A binder for this site on the ATP synthase epsilon chain from Alphaproteobacteria has a mixed surface to cover. Glutamates sit beside greasy methionines and phenylalanines, and neighboring loops expose backbone groups that bond to water unless offered another partner. Covering the nonpolar parts without stranding the polar ones is the chemical problem.

The target sequence: MSAGLIKTKIISPDQEIYSGNSEMVVLPGEEGDFAAMFEHAPLITYLRAGKIEVFELDNSDKIVYFVSGGFVKVEDNICMIMVDYIKKFSDIDVKSNEEKISQLLNQVDEEKDDSLKSSLLNSIDLLKSENSFALEH

The starting nanobody: QVQLQESGGGLVQPGGSLRLSCAASGSISSIYAMGWYRQAPGKQRELVAAILSSGRTYYADSVKGRFTISRDNAKNTVYLQMNSLKPEDTAVYYCTAYLRRRGEEYWGQGTQVTVSS

A model of the two together, with the target as the first chain:
Amino acid sequence: MSAGLIKTKIISPDQEIYSGNSEMVVLPGEEGDFAAMFEHAPLITYLRAGKIEVFELDNSDKIVYFVSGGFVKVEDNICMIMVDYIKKFSDIDVKSNEEKISQLLNQVDEEKDDSLKSSLLNSIDLLKSENSFALEH
Amino acid sequence: QVQLQESGGGLVQPGGSLRLSCAASGSISSIYAMGWYRQAPGKQRELVAAILSSGRTYYADSVKGRFTISRDNAKNTVYLQMNSLKPEDTAVYYCTAYLRRRGEEYWGQGTQVTVSS
Repeated sequence: MSAGLIKTKIISPDQEIYSGNSEMVVLPGEEGDFAAMFEHAPLITYLRAGKIEVFELDNSDKIVYFVSGGFVKVEDNICMIMVDYIKKFSDIDVKSNEEKISQLLNQVDEEKDDSLKSSLLNSIDLLKSENSFALEH
Repeated sequence: QVQLQESGGGLVQPGGSLRLSCAASGSISSIYAMGWYRQAPGKQRELVAAILSSGRTYYADSVKGRFTISRDNAKNTVYLQMNSLKPEDTAVYYCTAYLRRRGEEYWGQGTQVTVSS
């Protein structure tokens, strides 16, 4: 029975992360959070870094993902979410990320190429953001 | 079309309580969900609470356990009971209604909630 549910898919370049029927999906839209639900009108919008929260009908626990950004297309009762970086909150290892941040900071100190240095700083910012969201959950 | 009328905002001390109300009128049979968003100065709008036509509720983690959303079907009104208010709850609160097939939330005008000593 799919009445009251929206089919939701979350896809990364490498794999399909989630596929299921959801009562509601809360998404970090560029202009703020919004919710995709049953019979949502057509929509295409960008996603900022933040949380995707999936609410399934027979599961009292929500499924929470951190994303670095992406976009969503809603059409014909399908919510298709495309992301570059995504991690399920249960899989985030804050201590491991802190160790990686320290290693990257050392690399930043040694790096002389501005482009490579910027790339390292972006990686650090991503890991810090991931940890921040995990600690708030 | 749906029209949303908000009330109940104001100034309150930390630890205090407020109850927001939102009455829906118009083509209300198409409403699938109602809820509350908030936006503080300099921050992104966030979904605070929602209640679906099934009766299932959603809460943002930052308000879970302190806020309760409820519905009075006879009055076509949803309420947000806000307890143990913190300065971080200061924001303009917007009532929304999600309509089937439109895919957009209809929005009220907003009501200011200020939590300050």

Residues are numbered sequentially along each chain, not by an antibody scheme, and belong to the binder unless I call them the target's. All structures and binding effects here are model predictions, and experiments might disagree.

The first trial pairs L52R with Y98I, and the modelled complex binds far less tightly than the starting design. In CDR2, L52 rests against target E23. In CDR3, Y98 lies against target M37 and H40 and hydrogen-bonds to the backbone of target M37, F38 and H40. Isoleucine has no hydroxyl for such bonds, a plausible cost, though the variant has no reliable pose to inspect.

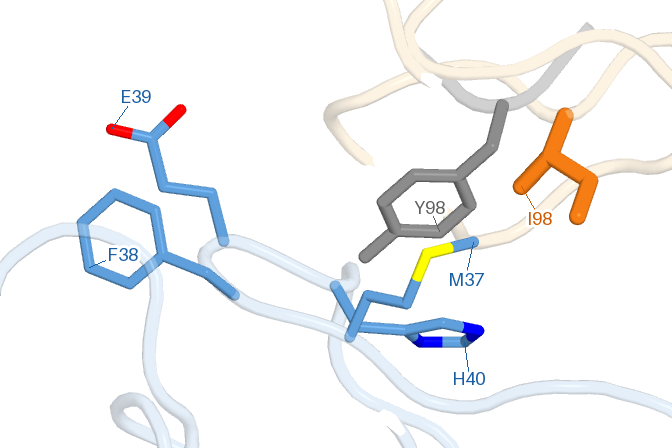
Y98I beside target M37, F38, E39 and H40, with the old side chain gray, the new one orange and target residues blue. In every panel, a dashed line is a polar contact in that particular model; a bond that most other predictions lack is treated as absent in the text.

Next come Y58T and E105D, which lower predicted binding sharply. Y58, in CDR2, covers target M24, V26 and F55 and hydrogen-bonds to target E53, while E105 in CDR3 has no lasting partner. Threonine may be too small to cover that patch, but no dependable complex emerges to show it.

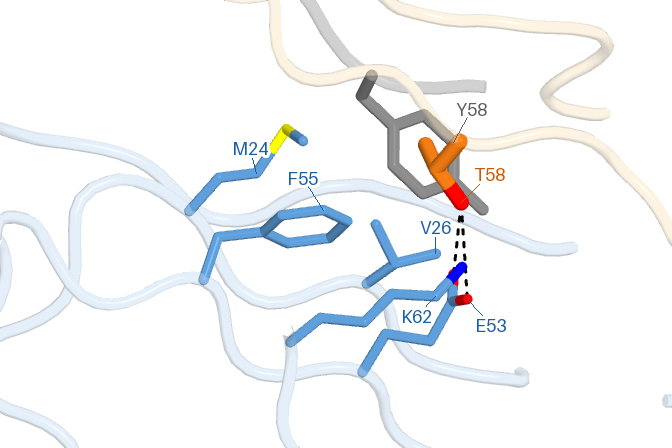
Y58T with target M24, V26, E53 and F55.

For Y32Q with R56M, expected affinity is badly compromised. Y32, in CDR1, bonds to the backbone of target G4 and leans on target M37 and F38. R56, in CDR2, makes a salt bridge with target E23 and bonds to the backbone of target E56, L57 and N59. Losing either the ring or the charge could explain the uncertain docking.

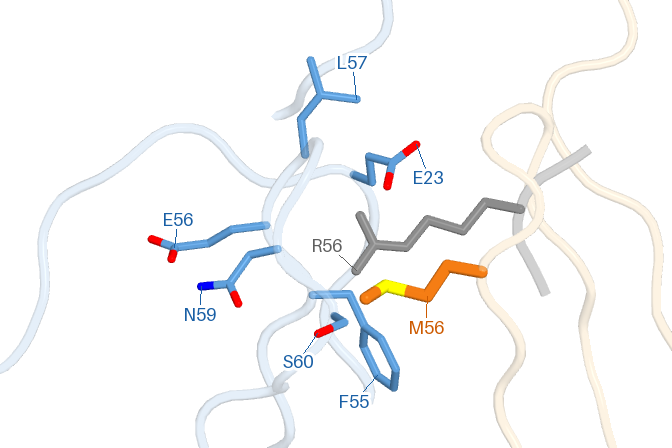
R56M with target E23, E56, L57 and N59.

The binder with R56S and Y58F is predicted to fall far short of the starting design, with no settled pose. Serine cannot replace the salt bridge to target E23, and phenylalanine lacks the hydroxyl that meets target E53. Their effects cannot be separated.

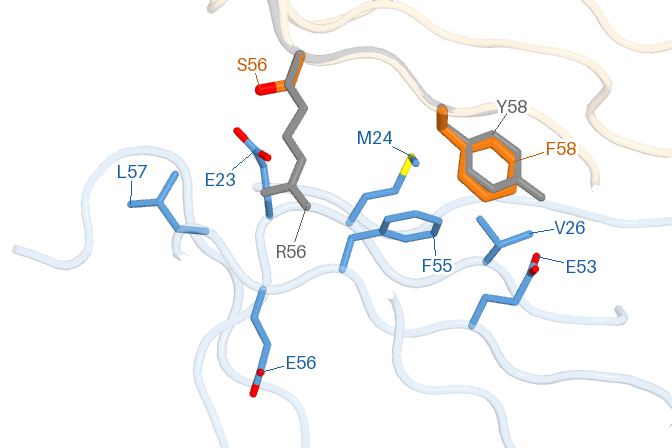
R56S and Y58F, overlaid on the earlier pose, with target E23, E53 and F55.

When A33P and Y58F are introduced, modelled binding is greatly weakened. A33 sits against target M37, and proline could distort CDR1 there. Y58F again appears in a variant that docks unreliably, but again it has company.

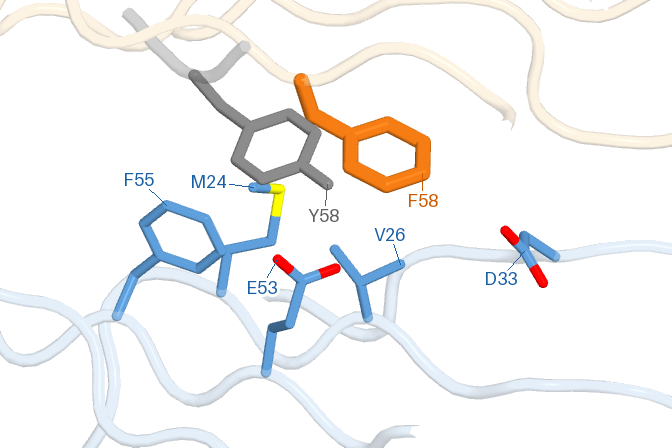
Y58F with target M24, V26, E53 and F55.

My read on the prediction for S54R with Y58D: probably a large loss in affinity. S54, in CDR2, hydrogen-bonds to target E23, and arginine may be too bulky for that spot. Aspartate at 58 would bring negative charge near target E53. Without a trustworthy pose, both explanations are guesses.

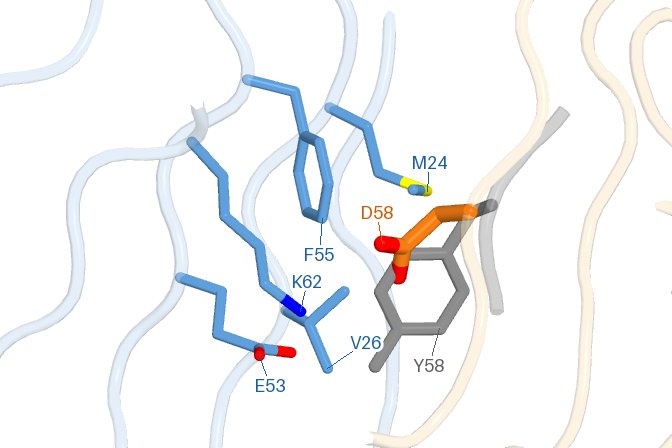
Y58D with target M24, E53, F55 and K62.

With Y32N and L52N, the computed complex is much weaker and its arrangement unresolved. Both edits put a small polar amide where a larger side chain packed, against target M37 and F38 for Y32 and target E23 for L52. Lost surface contact is a reasonable suspect.

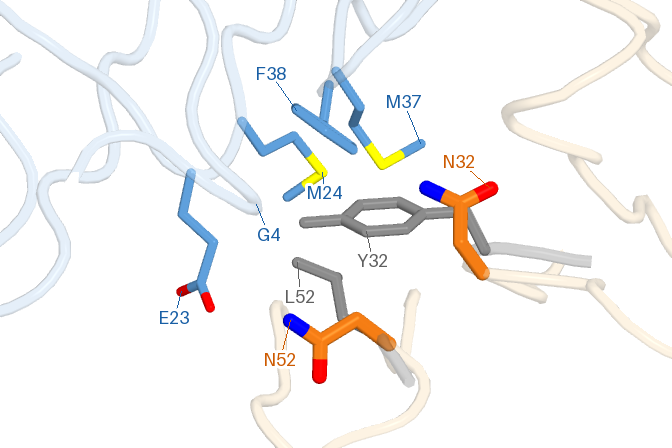
Y32N and L52N, overlaid on the earlier pose, with target G4, E23, M37 and F38.

Here Y58R and E105Q raise predicted binding, and the pair becomes the best design so far. R58 gives up tyrosine's contacts with target V26 and E53 but still lies on target M24 and F55, adding a salt bridge to target E23 and a bond to the backbone of target E56. Arginine's long stem and charged tip seem to suit this greasy, acidic corner. Q105 grazes target F34 and A35, and removing its negative charge may help too. Elsewhere, A50 meets target M24, and R56 releases target N59.

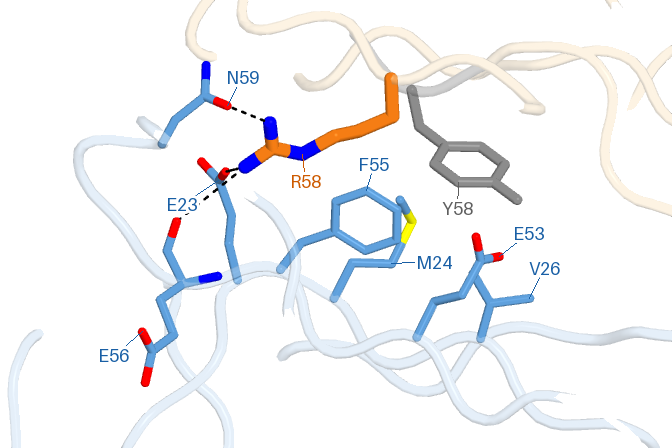
Y58R with target E23, M24, F55 and E56.

For R56Y with G103K, predicted affinity is heavily compromised relative to that new design. Tyrosine forfeits the salt bridge to target E23. G103, in CDR3, only skims target E39, H40 and A41, but lysine might crowd that loop. No clear pose distinguishes these possibilities.

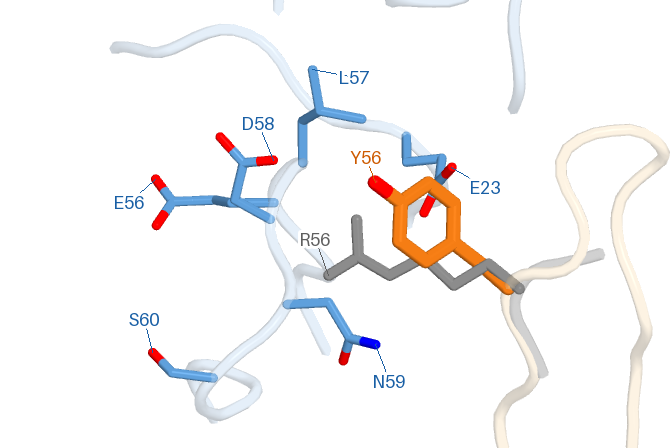
R56Y, overlaid on the earlier pose, with target E23, E56, L57 and N59.

The binder with R58D and G103D is expected to trail the best design so far by a wide margin. Aspartate at 58 reverses the charge that paired with target E23, and at 103 it adds an acid near target E39. Repulsion would make sense, although the docking is too uncertain to confirm it.

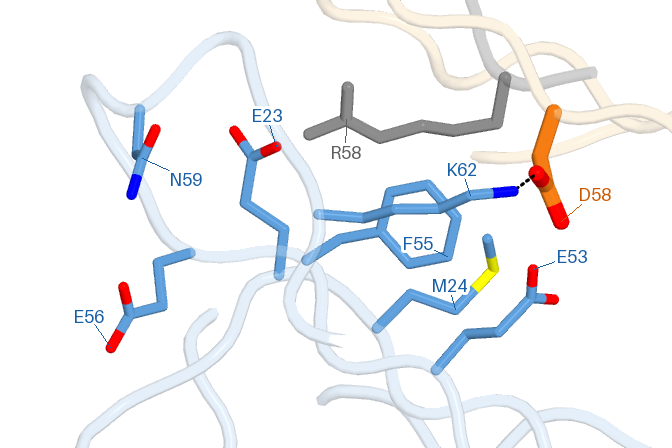
R58D with target E23, M24, E53 and F55.

When A33Q and G103D go in, computed binding is severely weakened, with no convincing complex. Glutamine needs more room than alanine takes against target M37, and aspartate restricts a backbone that glycine leaves flexible. Either could disturb the fit.

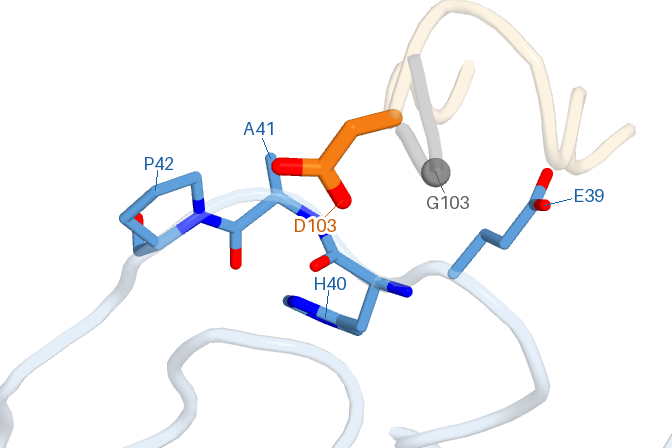
G103D, overlaid on the earlier pose, with target E39, H40 and A41.

My read on Y98F with R100L, as modelled: probably a steep drop in affinity. R100, in CDR3, only brushes target F38 and E39. Phenylalanine keeps the ring at 98 but removes the hydroxyl available to the backbone of target M37, F38 and H40. That looks the likelier cost, though no firm pose supports it.

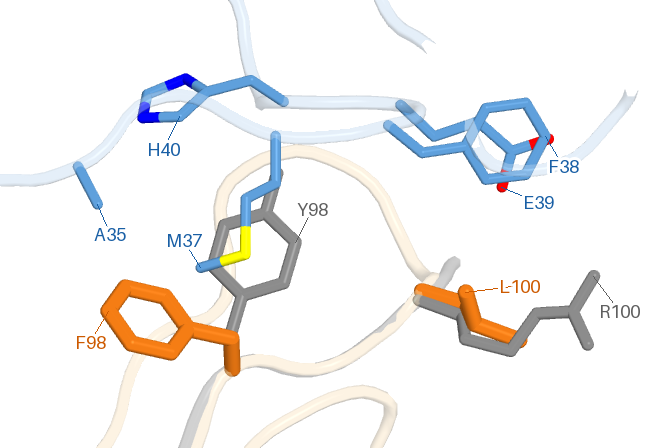
Y98F and R100L, overlaid on the earlier pose, with target M37, F38 and H40.

With R100K and G103Y, the complex is predicted to bind far less tightly than the best design so far. Lysine preserves the charge at 100, whereas tyrosine puts a large ring beside target H40 and A41. The docking is again unreliable, but crowding would fit every replacement tried for G103.

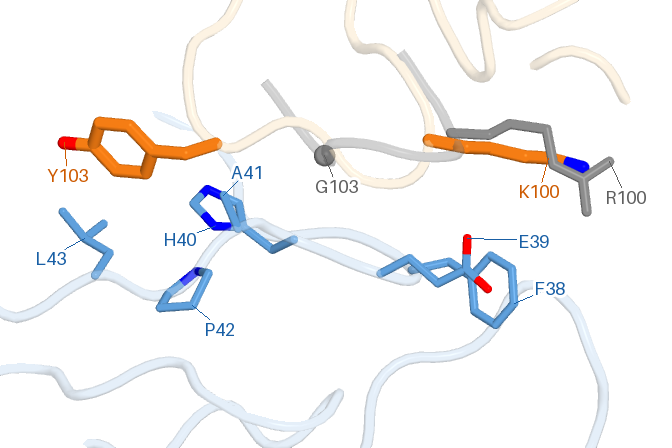
R100K and G103Y, overlaid on the earlier pose, with target F38, E39, H40 and A41.

Here L52P and R58I increase modelled binding, and both are carried forward. P52 keeps leucine's contact with target E23 and may stiffen CDR2. I58 loses the salt bridge and the bond to target E56 but stays on target M24 and F55, suggesting that nonpolar cover can suffice there. The S54 backbone now bonds to target E23, and R56 recovers target N59. Y98 switches its hydrogen bonding from target M37, F38 and H40 to the backbone of target A35. Neither edit can claim the gain alone.

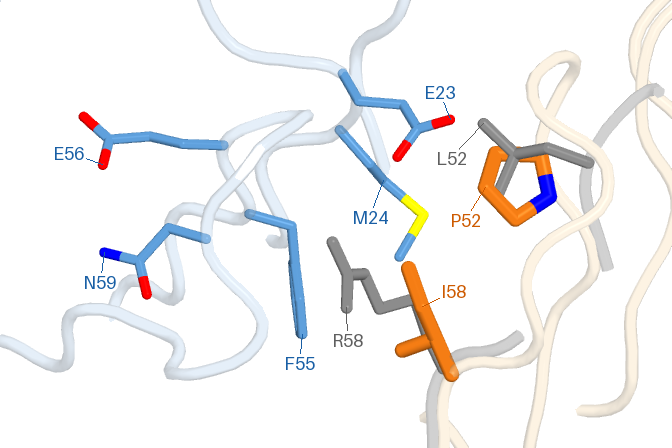
L52P and R58I with target E23, M24 and F55.

For I58Y with Y98V, expected affinity is greatly reduced, and no credible pose remains. Tyrosine served at 58 in the starting design, though beside a different residue 52. Suspicion falls more on valine, which cannot reproduce Y98's bond to target A35 and offers less surface to target M37.

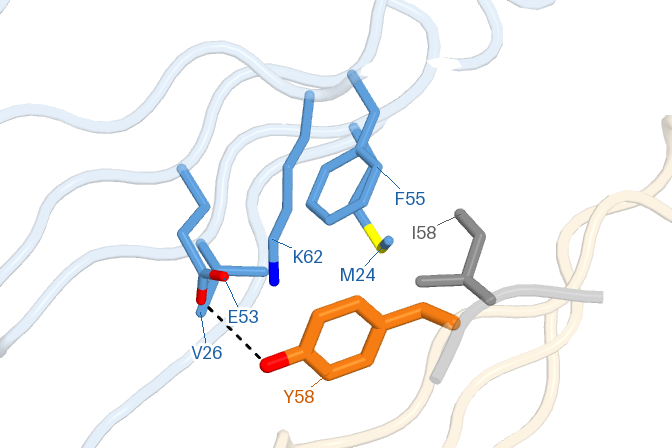
I58Y with target M24, V26, E53 and F55.

The binder with S53T and I58M is predicted to do far worse than the best design so far. M58 still covers target M24 and F55 and also reaches target E23, but T53, in CDR2, loses serine's bond to the backbone of target G4. P52 and the S54 backbone come away from target E23, and framework Q44 releases target G32. New contacts, including L47 on target M24 and R102 with target A41, apparently do not compensate.

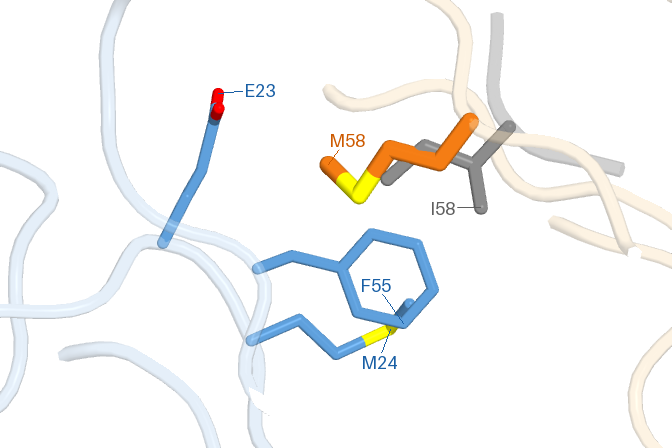
I58M with target E23, M24 and F55.

When R100L and R101G are introduced, predicted binding improves, and both edits stay. L100 settles onto target F38, a natural partner for leucine, where arginine made only glancing contact. G101 gives up a faint touch on target E39 and may let CDR3 relax. Y98 leaves target A35 and bonds again to the backbone of target M37, F38 and H40, while Y32 slips off target M37. Leucine's acceptability here also points toward Y98F as the trouble in their earlier pairing.

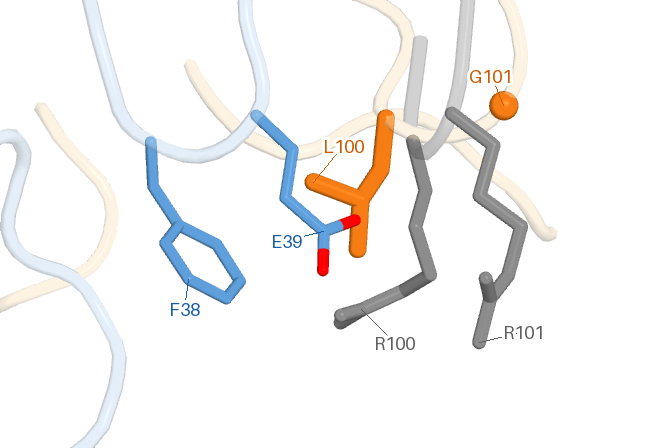
R100L and R101G with target F38 and E39.

My read on the prediction for R56V with I58W: probably a major loss in affinity. Valine cannot supply the salt bridge to target E23 or the bonds to the backbone of target E56 and N59. Tryptophan may also fit poorly on target M24 and F55, but the model finds no clear pose.

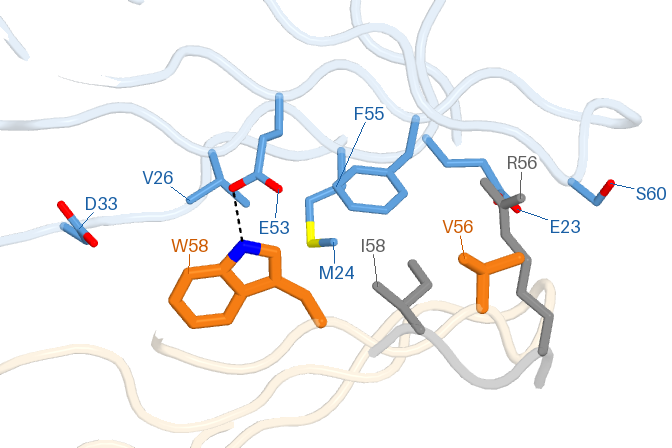
R56V and I58W with target E23, M24 and F55.

The overall best design carries L52P, Y58I, R100L, R101G and E105Q. It is predicted to bind far better than the start, with a confidently modelled interface.

Its sequence: QVQLQESGGGLVQPGGSLRLSCAASGSISSIYAMGWYRQAPGKQRELVAAIPSSGRTIYADSVKGRFTISRDNAKNTVYLQMNSLKPEDTAVYYCTAYLLGRGEQYWGQGTQVTVSS

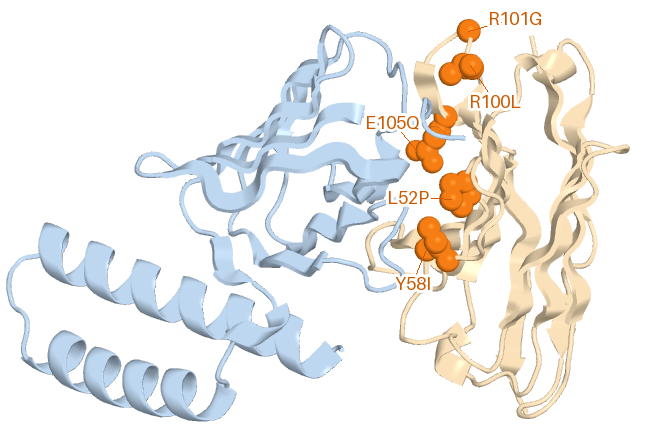
The final complex, with the target pale blue, the binder pale orange and side chains that differ from the start as orange spheres.

Because every trial changed a pair of residues, the lessons for individual positions are inferences. In CDR2, the predictions favor arginine at 56 and serine at 54 to engage target E23, with proline at 52 alongside. Position 58 should cover target M24 and F55, as isoleucine does in the best design and arginine did before it.

Along the target's loop from M37 to A41, they favor tyrosine at 98 for backbone hydrogen bonds, leucine at 100 and tyrosine at 32 against target F38, and a small alanine at 33 against target M37. Glycine at 103 bonds through its backbone to target H40 and A41, and neutral Q105 meets target A35. The unedited framework helps too, with Y37, Q44 and R45 around target G32 and D33, and D61 paired with target K62.

The predictions argue against replacing R56, Y98 or Y32, adding bulk at 33 or 103, or placing an acid at 58. They favor keeping the polar anchors and fitting moderately sized nonpolar side chains onto the greasy patches beside them.